A tryptophan sat at the heart of this binding site, immediately before the Cys-Pro-Pro-Cys motif of the target, a TlpA family protein disulfide reductase from Thermoleophilia. All structures and binding effects described here were inferred by computation, not measured.

Target sequence: MQRSTFALILIAGSLALAACGDDPTLDQGARAQPAPAASAPGDERIDDPALRRLRQRGNRLLDGGAEAFEAELAGLRGTPIVVNQWASWCPPCRAEFPIFQRLAERYAGRVAFLGVDMQDDREAALAFMSELATPYPHYFDEDASISRLFGGGRVSPTTGFYDARGKLVFSHLGAYADDAQLEAEIRRYALR

Starting binder: QDYKKYPYYQNLPKDPDALLERFIDFLKENNPKASPEVVEIARKALEEIKKTGSKKGFGKLALALKKLGPDAYGYYSYAFQYLDPDLLQ

A model of the two together, with the target as the first chain:
Amino acid sequence: MQRSTFALILIAGSLALAACGDDPTLDQGARAQPAPAASAPGDERIDDPALRRLRQRGNRLLDGGAEAFEAELAGLRGTPIVVNQWASWCPPCRAEFPIFQRLAERYAGRVAFLGVDMQDDREAALAFMSELATPYPHYFDEDASISRLFGGGRVSPTTGFYDARGKLVFSHLGAYADDAQLEAEIRRYALR
Amino acid sequence: QDYKKYPYYQNLPKDPDALLERFIDFLKENNPKASPEVVEIARKALEEIKKTGSKKGFGKLALALKKLGPDAYGYYSYAFQYLDPDLLQ
Repeated sequence: MQRSTFALILIAGSLALAACGDDPTLDQGARAQPAPAASAPGDERIDDPALRRLRQRGNRLLDGGAEAFEAELAGLRGTPIVVNQWASWCPPCRAEFPIFQRLAERYAGRVAFLGVDMQDDREAALAFMSELATPYPHYFDEDASISRLFGGGRVSPTTGFYDARGKLVFSHLGAYADDAQLEAEIRRYALR
Repeated sequence: QDYKKYPYYQNLPKDPDALLERFIDFLKENNPKASPEVVEIARKALEEIKKTGSKKGFGKLALALKKLGPDAYGYYSYAFQYLDPDLLQ
């Protein structure tokens, strides 16, 4: 019994009980867990119809590839956009996700947030999204073609910033350390 | 916690197959009832990245380790920072 591994691995036999979390009765399009309730206090403050519709879609895993993603960006013209590339296999992505959950709520009426789930297993992605629900949808990016549009595809996570005209103005490679770091870049690149 | 002090994480091999075997030895030593099923998931994930470049098999591995508990996932999360950069593509 080694001290370094004793504290980390105390669970035995759990793999035999590791049922898949895939529930085919979850009937919300891409079978993602619902976002936090749309009736949260911030919902009545969203005057922009496109931002309201985005929030009402909630925590969903969307298909359609780069064409659907580009159509989404076009529909959000007039609003700055933050796009976060992640994957369920990416521990730094998981570690930073609470920052995106919090800032997406803080900026819900001012900034559109979108996720991009790169080169992932669909069941693992849905489990990730169930554990770390967001008030915004995510595109399933099996071949990284969406991620490459905003400078992702090689480093995970990667966050792209689009201004209100739909122009990609900055890409952050790697994870954010805290809320202040992401917020500073939202203010610098998305809100300007 | 600084996992770098623990013997398992010292002198990690750069070869992906050798790294996988080191990880399998770790699982067998510390979670013997879980190792056959998780080992197969890990082998399939490595085979897939070699054939197609896709990391989606590591999604299955990460999910399996999370179901074992936070300590098993913690080992994966720590070891991930020592994976060959080509595996992180």

The binder engaged mainly through its fourth and fifth helices. Helix 4 ran from target Trp89 past an acidic loop containing Asp120 and Asp121 to Arg94 and Glu131. Helix 5 covered target Trp89, Pro91 and Pro92. Each variant was built on the best design so far, the incumbent, and compared with it. All substitutions were in the binder.

## Variant 1

Lys56Thr/Phe80Leu/Gln89Ile changed a lysine paired with target Glu142, a ring resting on target Trp89, Pro91 and Pro92, and a terminal glutamine against target Arg154. Predicted binding was far weaker than the incumbent's. No reliable complex emerged, plausibly because both charge pairing and aromatic packing were lost.

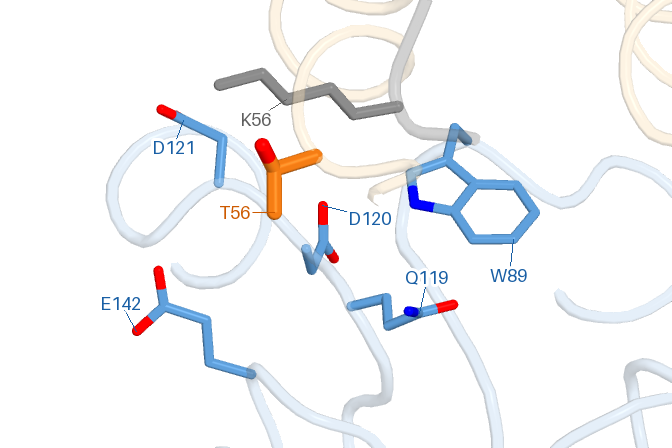
Lys56Thr near target Gln119, Asp120, Asp121 and Glu142, with the old side chain gray, the new one orange and target residues blue. The close-ups each come from a single predicted structure, whose polar contacts are dashed; only those that persist from model to model count as bonds in the text.

## Variant 2

In Phe26Asp/Tyr76Phe, Phe26 lay off the interface in helix 2, while Tyr76 touched target Pro91 and hydrogen-bonded to the Trp89 backbone. The model suggested a looser binder. Phe76 settled against target Trp89 in a shifted complex, and binder Phe80 lost Trp89 and Pro91. The missing hydroxyl may have positioned helix 5, though Asp26 could also have disturbed the fold.

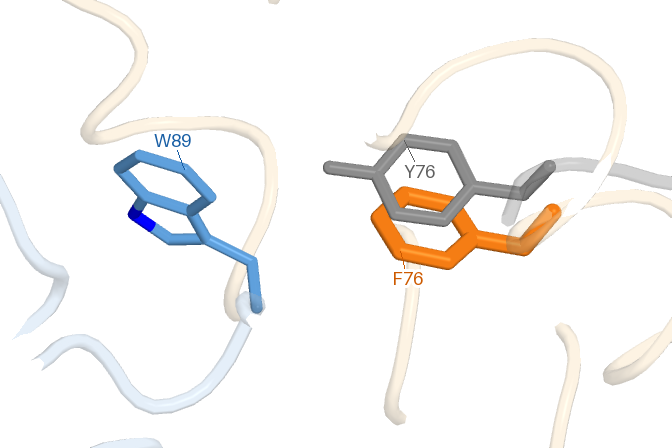
Tyr76Phe beside target Trp89, with the old binder overlaid on the new pose.

## Variant 3

Val38Ile/Gly59Gln altered a helix 3 valine with no lasting target contact and a helix 4 glycine that grazed target Ser88, Trp89, Asp120 and Ala124. Against the target, this variant performed far worse in the prediction. It could not be placed confidently, perhaps because such a close approach left no room for glutamine.

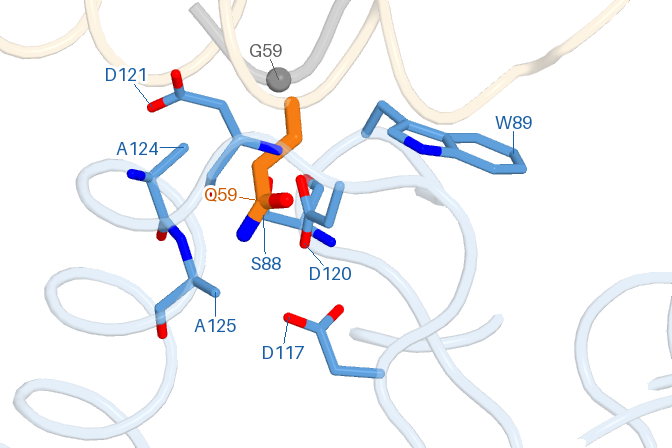
Gly59Gln overlaid on the earlier pose, near target Ser88, Trp89, Asp120 and Ala124.

## Variant 4

Lys33Leu/Gly59Phe/Asp71Phe replaced the same glycine and two residues without steady target partners. The model expected binding to fall steeply, and found no convincing arrangement. A hydrophobic ring seemed no easier to accommodate than an amide, pointing to size, although the other substitutions may have contributed.

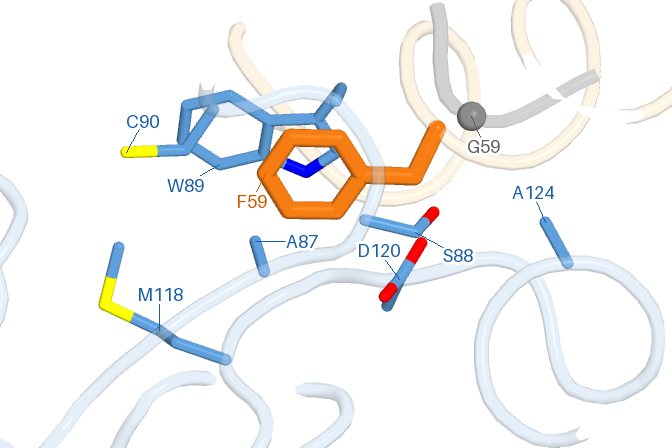
Gly59Phe overlaid on the earlier pose, near target Ser88, Trp89 and Asp120.

## Variant 5

Asn31Phe/Lys66Glu changed a loop residue outside the interface and a helix 4 lysine that paired with target Glu131 but lay against the like-charged Arg94. Afterward, computed affinity was much lower, and the binder's placement was uncertain. Reversing the charge probably turned attraction to Glu131 into repulsion.

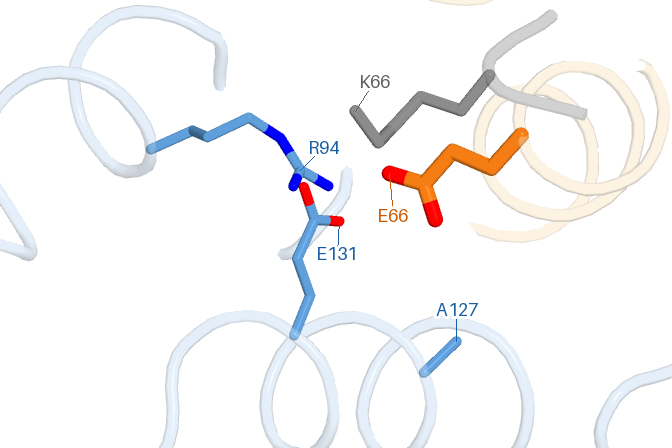
Lys66Glu overlaid on the earlier pose, near target Arg94, Ala127 and Glu131.

## Variant 6

Pro7Ala/Lys67Arg involved residues in helices 1 and 4, neither in steady contact with the target. It was expected to improve binding, and became the incumbent. The binder shifted, forming salt bridges from Arg67 to target Glu123 and from Asp86 to target Arg154. Arginine's longer reach may have helped, but its effect was not separated from that of Ala7.

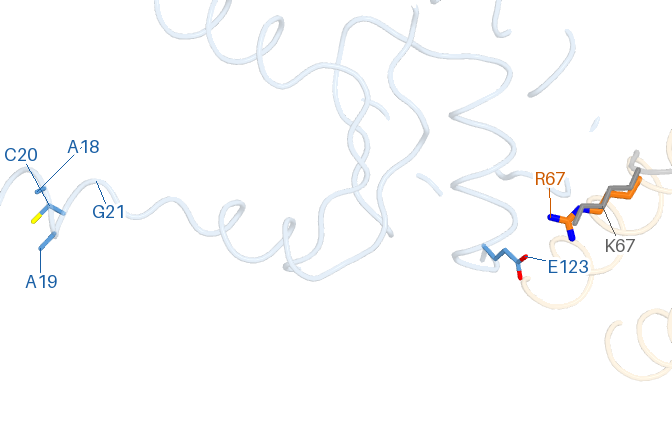
Lys67Arg with target Glu123.

## Variant 7

Lys66Tyr/Asp84Ala replaced the lysine between target Arg94 and Glu131, along with a helix 5 aspartate lacking a stable target partner. Modelled binding was stronger than the incumbent's, and both substitutions were kept.

Tyr66 lay against both charged residues. Binder Lys55 gained a hydrogen bond to target Gln119, and binder Tyr73 reached Pro91 while losing its hydrogen bond to Arg94. Contacts with target Glu123, including the Arg67 bridge, disappeared. A large neutral side chain plausibly suited a spot where either charge would repel one neighbor, though Ala84 may have shared the credit.

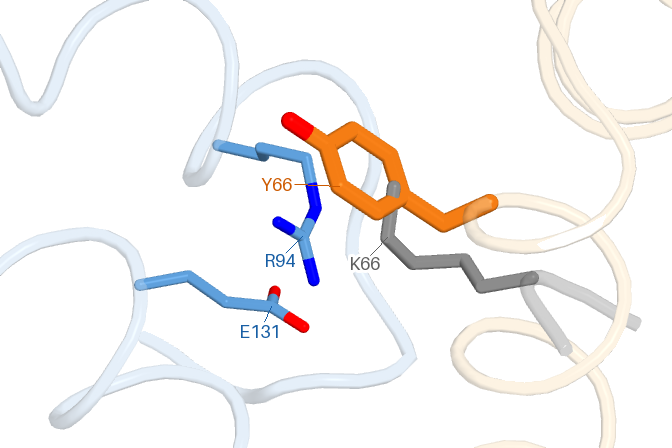
Lys66Tyr beside target Arg94 and Glu131.

## Variant 8

Lys56Asn/Leu63Gly changed the lysine bridging to target Glu142 and a leucine resting on target Ala127. The binder was predicted to be much looser, with no dependable bound position. Asparagine could not supply the charge, and glycine probably both removed packing and destabilized helix 4.

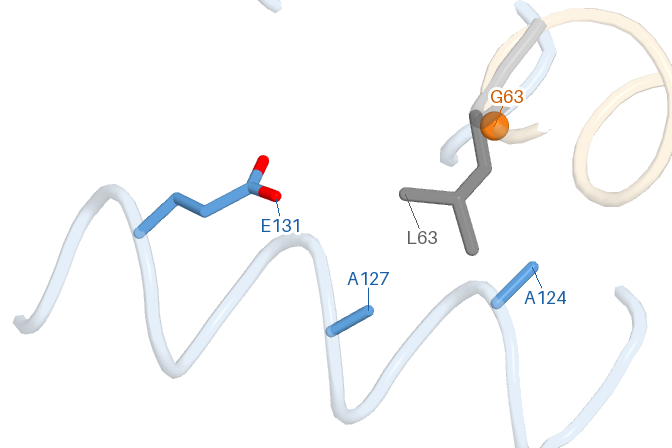
Leu63Gly overlaid on the earlier pose, near target Ala124, Ala127 and Glu131.

## Variant 9

Gly59Lys/Ser77Ala altered the glycine beside target Trp89 and Asp120, and a helix 5 serine touching target Pro91. In the model it performed far worse than the incumbent and gave no trustworthy complex. Even a charge complementary to Asp120 apparently could not offset crowding at position 59, though the serine's contribution remained unknown.

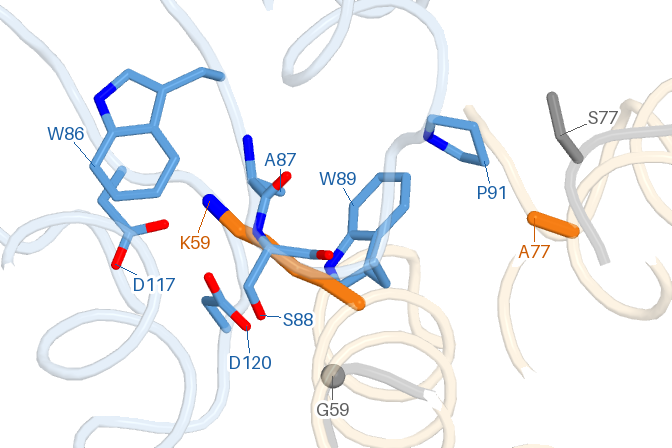
Gly59Lys/Ser77Ala overlaid on the earlier pose, near target Trp89, Pro91 and Asp120.

## Variant 10

Lys60His/Arg67Lys changed two helix 4 residues that, in this incumbent, formed salt bridges with target Asp121 and Glu131, respectively. The model expected binding to drop sharply. In the shifted complex, His60 hydrogen-bonded to Asp121, and Lys67 had no steady partner. A hydrogen bond was probably poor compensation for the lost ion pairs.

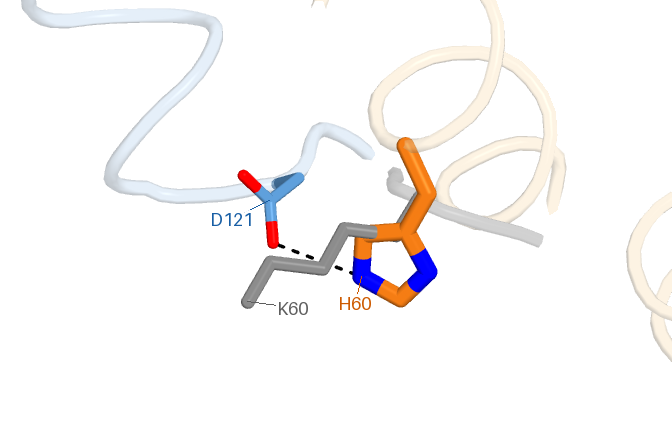
Lys60His beside target Asp121.

## Variant 11

Asn31Phe/Pro36Ala/Leu88Phe altered two residues off the interface and a leucine in the binder's tail that touched target Trp89. Afterward, predicted affinity was higher, and all three substitutions were carried forward.

The binder shifted, with Phe88 still against Trp89. Contact between aromatic rings may have improved the packing, and Ala36 may have steadied helix 3, but neither was tested alone. Tolerance of Phe31 here suggested that Glu66 had been the problem in variant 5.

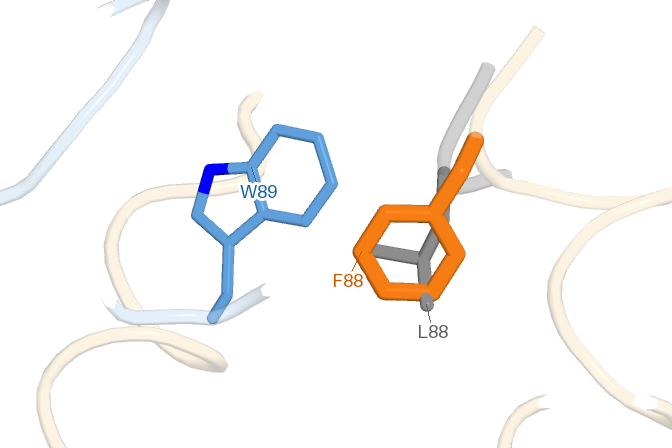
Leu88Phe beside target Trp89.

## Variant 12

In Lys55Phe/Arg67Ile, the lysine had lain along target Trp89 and hydrogen-bonded to Gln119, while the arginine now only brushed target Ala127. The pair was expected to weaken binding greatly. No clear binding mode remained. Phenylalanine could offer packing but no side-chain hydrogen bond, and losing two positive charges may have hurt near this acidic surface.

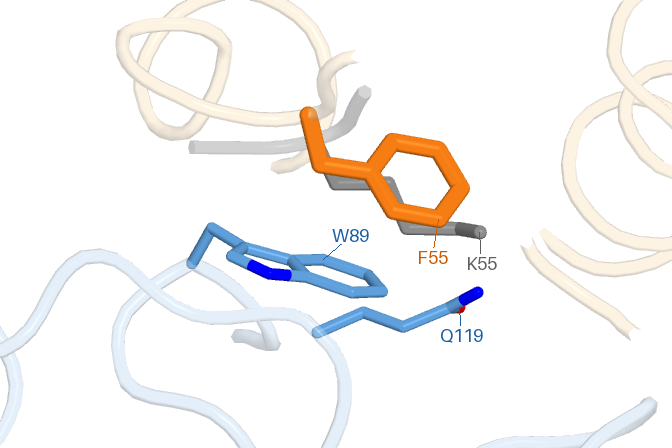
Lys55Phe near target Trp89 and Gln119.

## Variant 13

Tyr66Ala/Phe80His replaced the tyrosine against target Arg94 and Glu131 and the phenylalanine spanning target Trp89 through Pro92. Computed binding was far weaker than the incumbent's. The binder moved, leaving Ala66 scarcely reaching Arg94 and His80 resting only on Pro91. Both positions seemed to need more hydrophobic surface than these replacements offered.

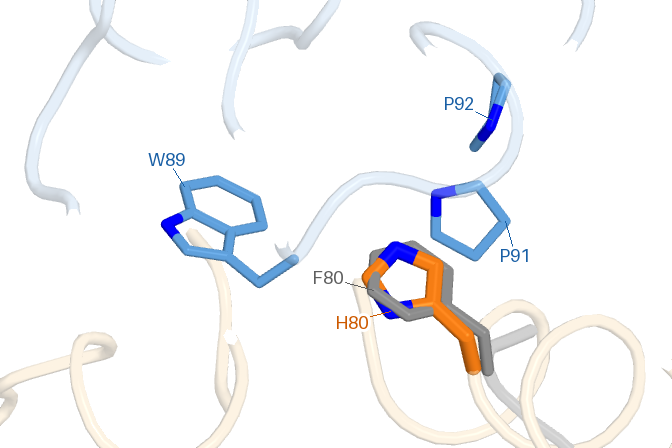
Phe80His near target Trp89, Pro91 and Pro92, with the old binder overlaid on the new pose.

## Variant 14

Lys56Ala/Phe58Asp changed the lysine among target Asp120, Asp121 and Glu142, and a helix 4 ring against target Trp89. The prediction was a much looser binder, without a well-defined position. Likely causes were the lost salt bridge and a carboxylate where the tryptophan had met a nonpolar partner.

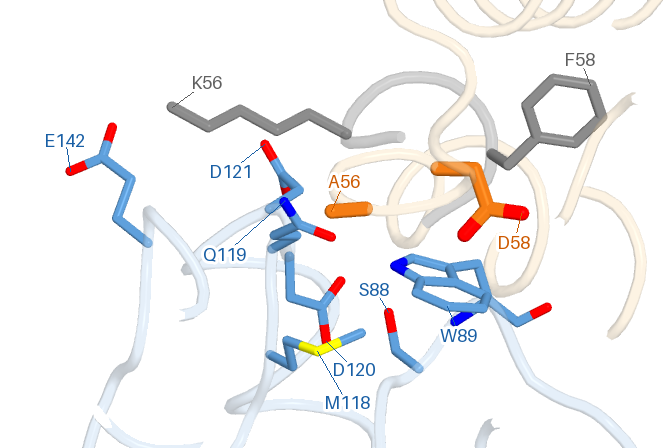
Lys56Ala/Phe58Asp overlaid on the earlier pose, near target Trp89, Asp120, Asp121 and Glu142.

## Variant 15

Tyr73Phe/Phe88Tyr removed a hydroxyl from the ring against target Pro91 and Arg94, and added one to the ring against target Trp89. This variant was predicted to perform far worse. As the binder shifted, Phe73 kept only Arg94, Tyr88 lost steady contact, and Lys55 lost its hydrogen bond to target Gln119. Small chemical changes apparently unsettled the wider interface, though which mattered more was unresolved.

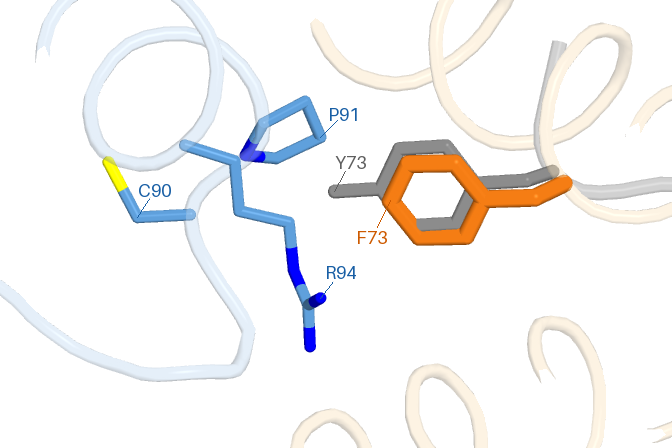
Tyr73Phe near target Cys90, Pro91 and Arg94.

## Variant 16

Ala36Pro/Tyr66Glu restored a proline outside the interface and replaced the tyrosine against target Arg94 and Glu131. The model expected binding to fall a long way. Glu66 formed a salt bridge with Arg94 but sat near Glu131, and binder Phe80 came away from target Trp89, Pro91 and Pro92. The new ion pair probably could not repay the repulsion and lost packing.

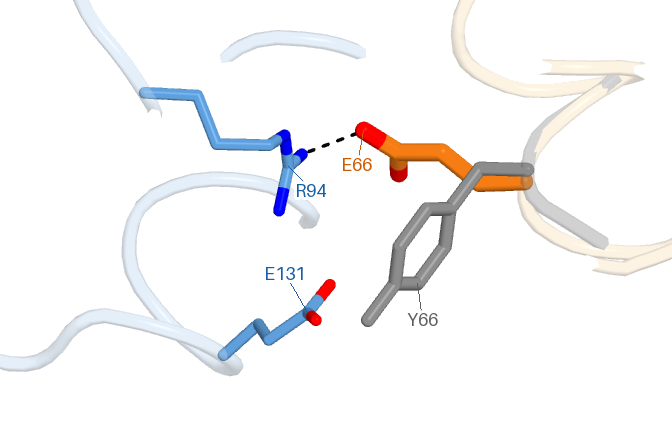
Tyr66Glu near target Arg94 and Glu131, with the old binder overlaid on the new pose.

## The final design

Variant 11 was the best overall, carrying Pro7Ala/Asn31Phe/Pro36Ala/Lys66Tyr/Lys67Arg/Asp84Ala/Leu88Phe. It ranked far above the start in predicted binding, with a confidently modelled interface.

Final binder: QDYKKYAYYQNLPKDPDALLERFIDFLKENFPKASAEVVEIARKALEEIKKTGSKKGFGKLALALYRLGPDAYGYYSYAFQYLAPDLFQ

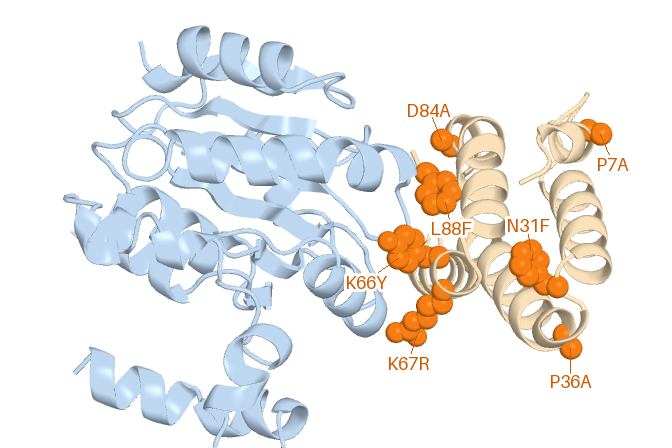
The final complex, with the target pale blue, the binder pale orange and side chains that differ from the start as orange spheres.

## What the predictions favored

The predictions favored aromatic cover over the target's Trp89 to Pro92 stretch, supplied by binder Phe58, Tyr73, Tyr76, Phe80 and Phe88, with Tyr76 also hydrogen-bonding to the backbone. They favored lysines at binder positions 55, 56 and 60, facing target Gln119, Glu142 and Asp121, respectively. The best design also had Leu63 against target Ala124 and Ala127, a neutral Tyr66 across target Arg94 and Glu131, and Arg67, whose partners varied.

Because substitutions always came in groups, each preference remained an inference. The changes to avoid were bulky replacements for Gly59, glutamate at position 66, loss of the lysines facing the acidic patch, and trimming the interface's aromatic rings or altering their polarity, even by a hydroxyl.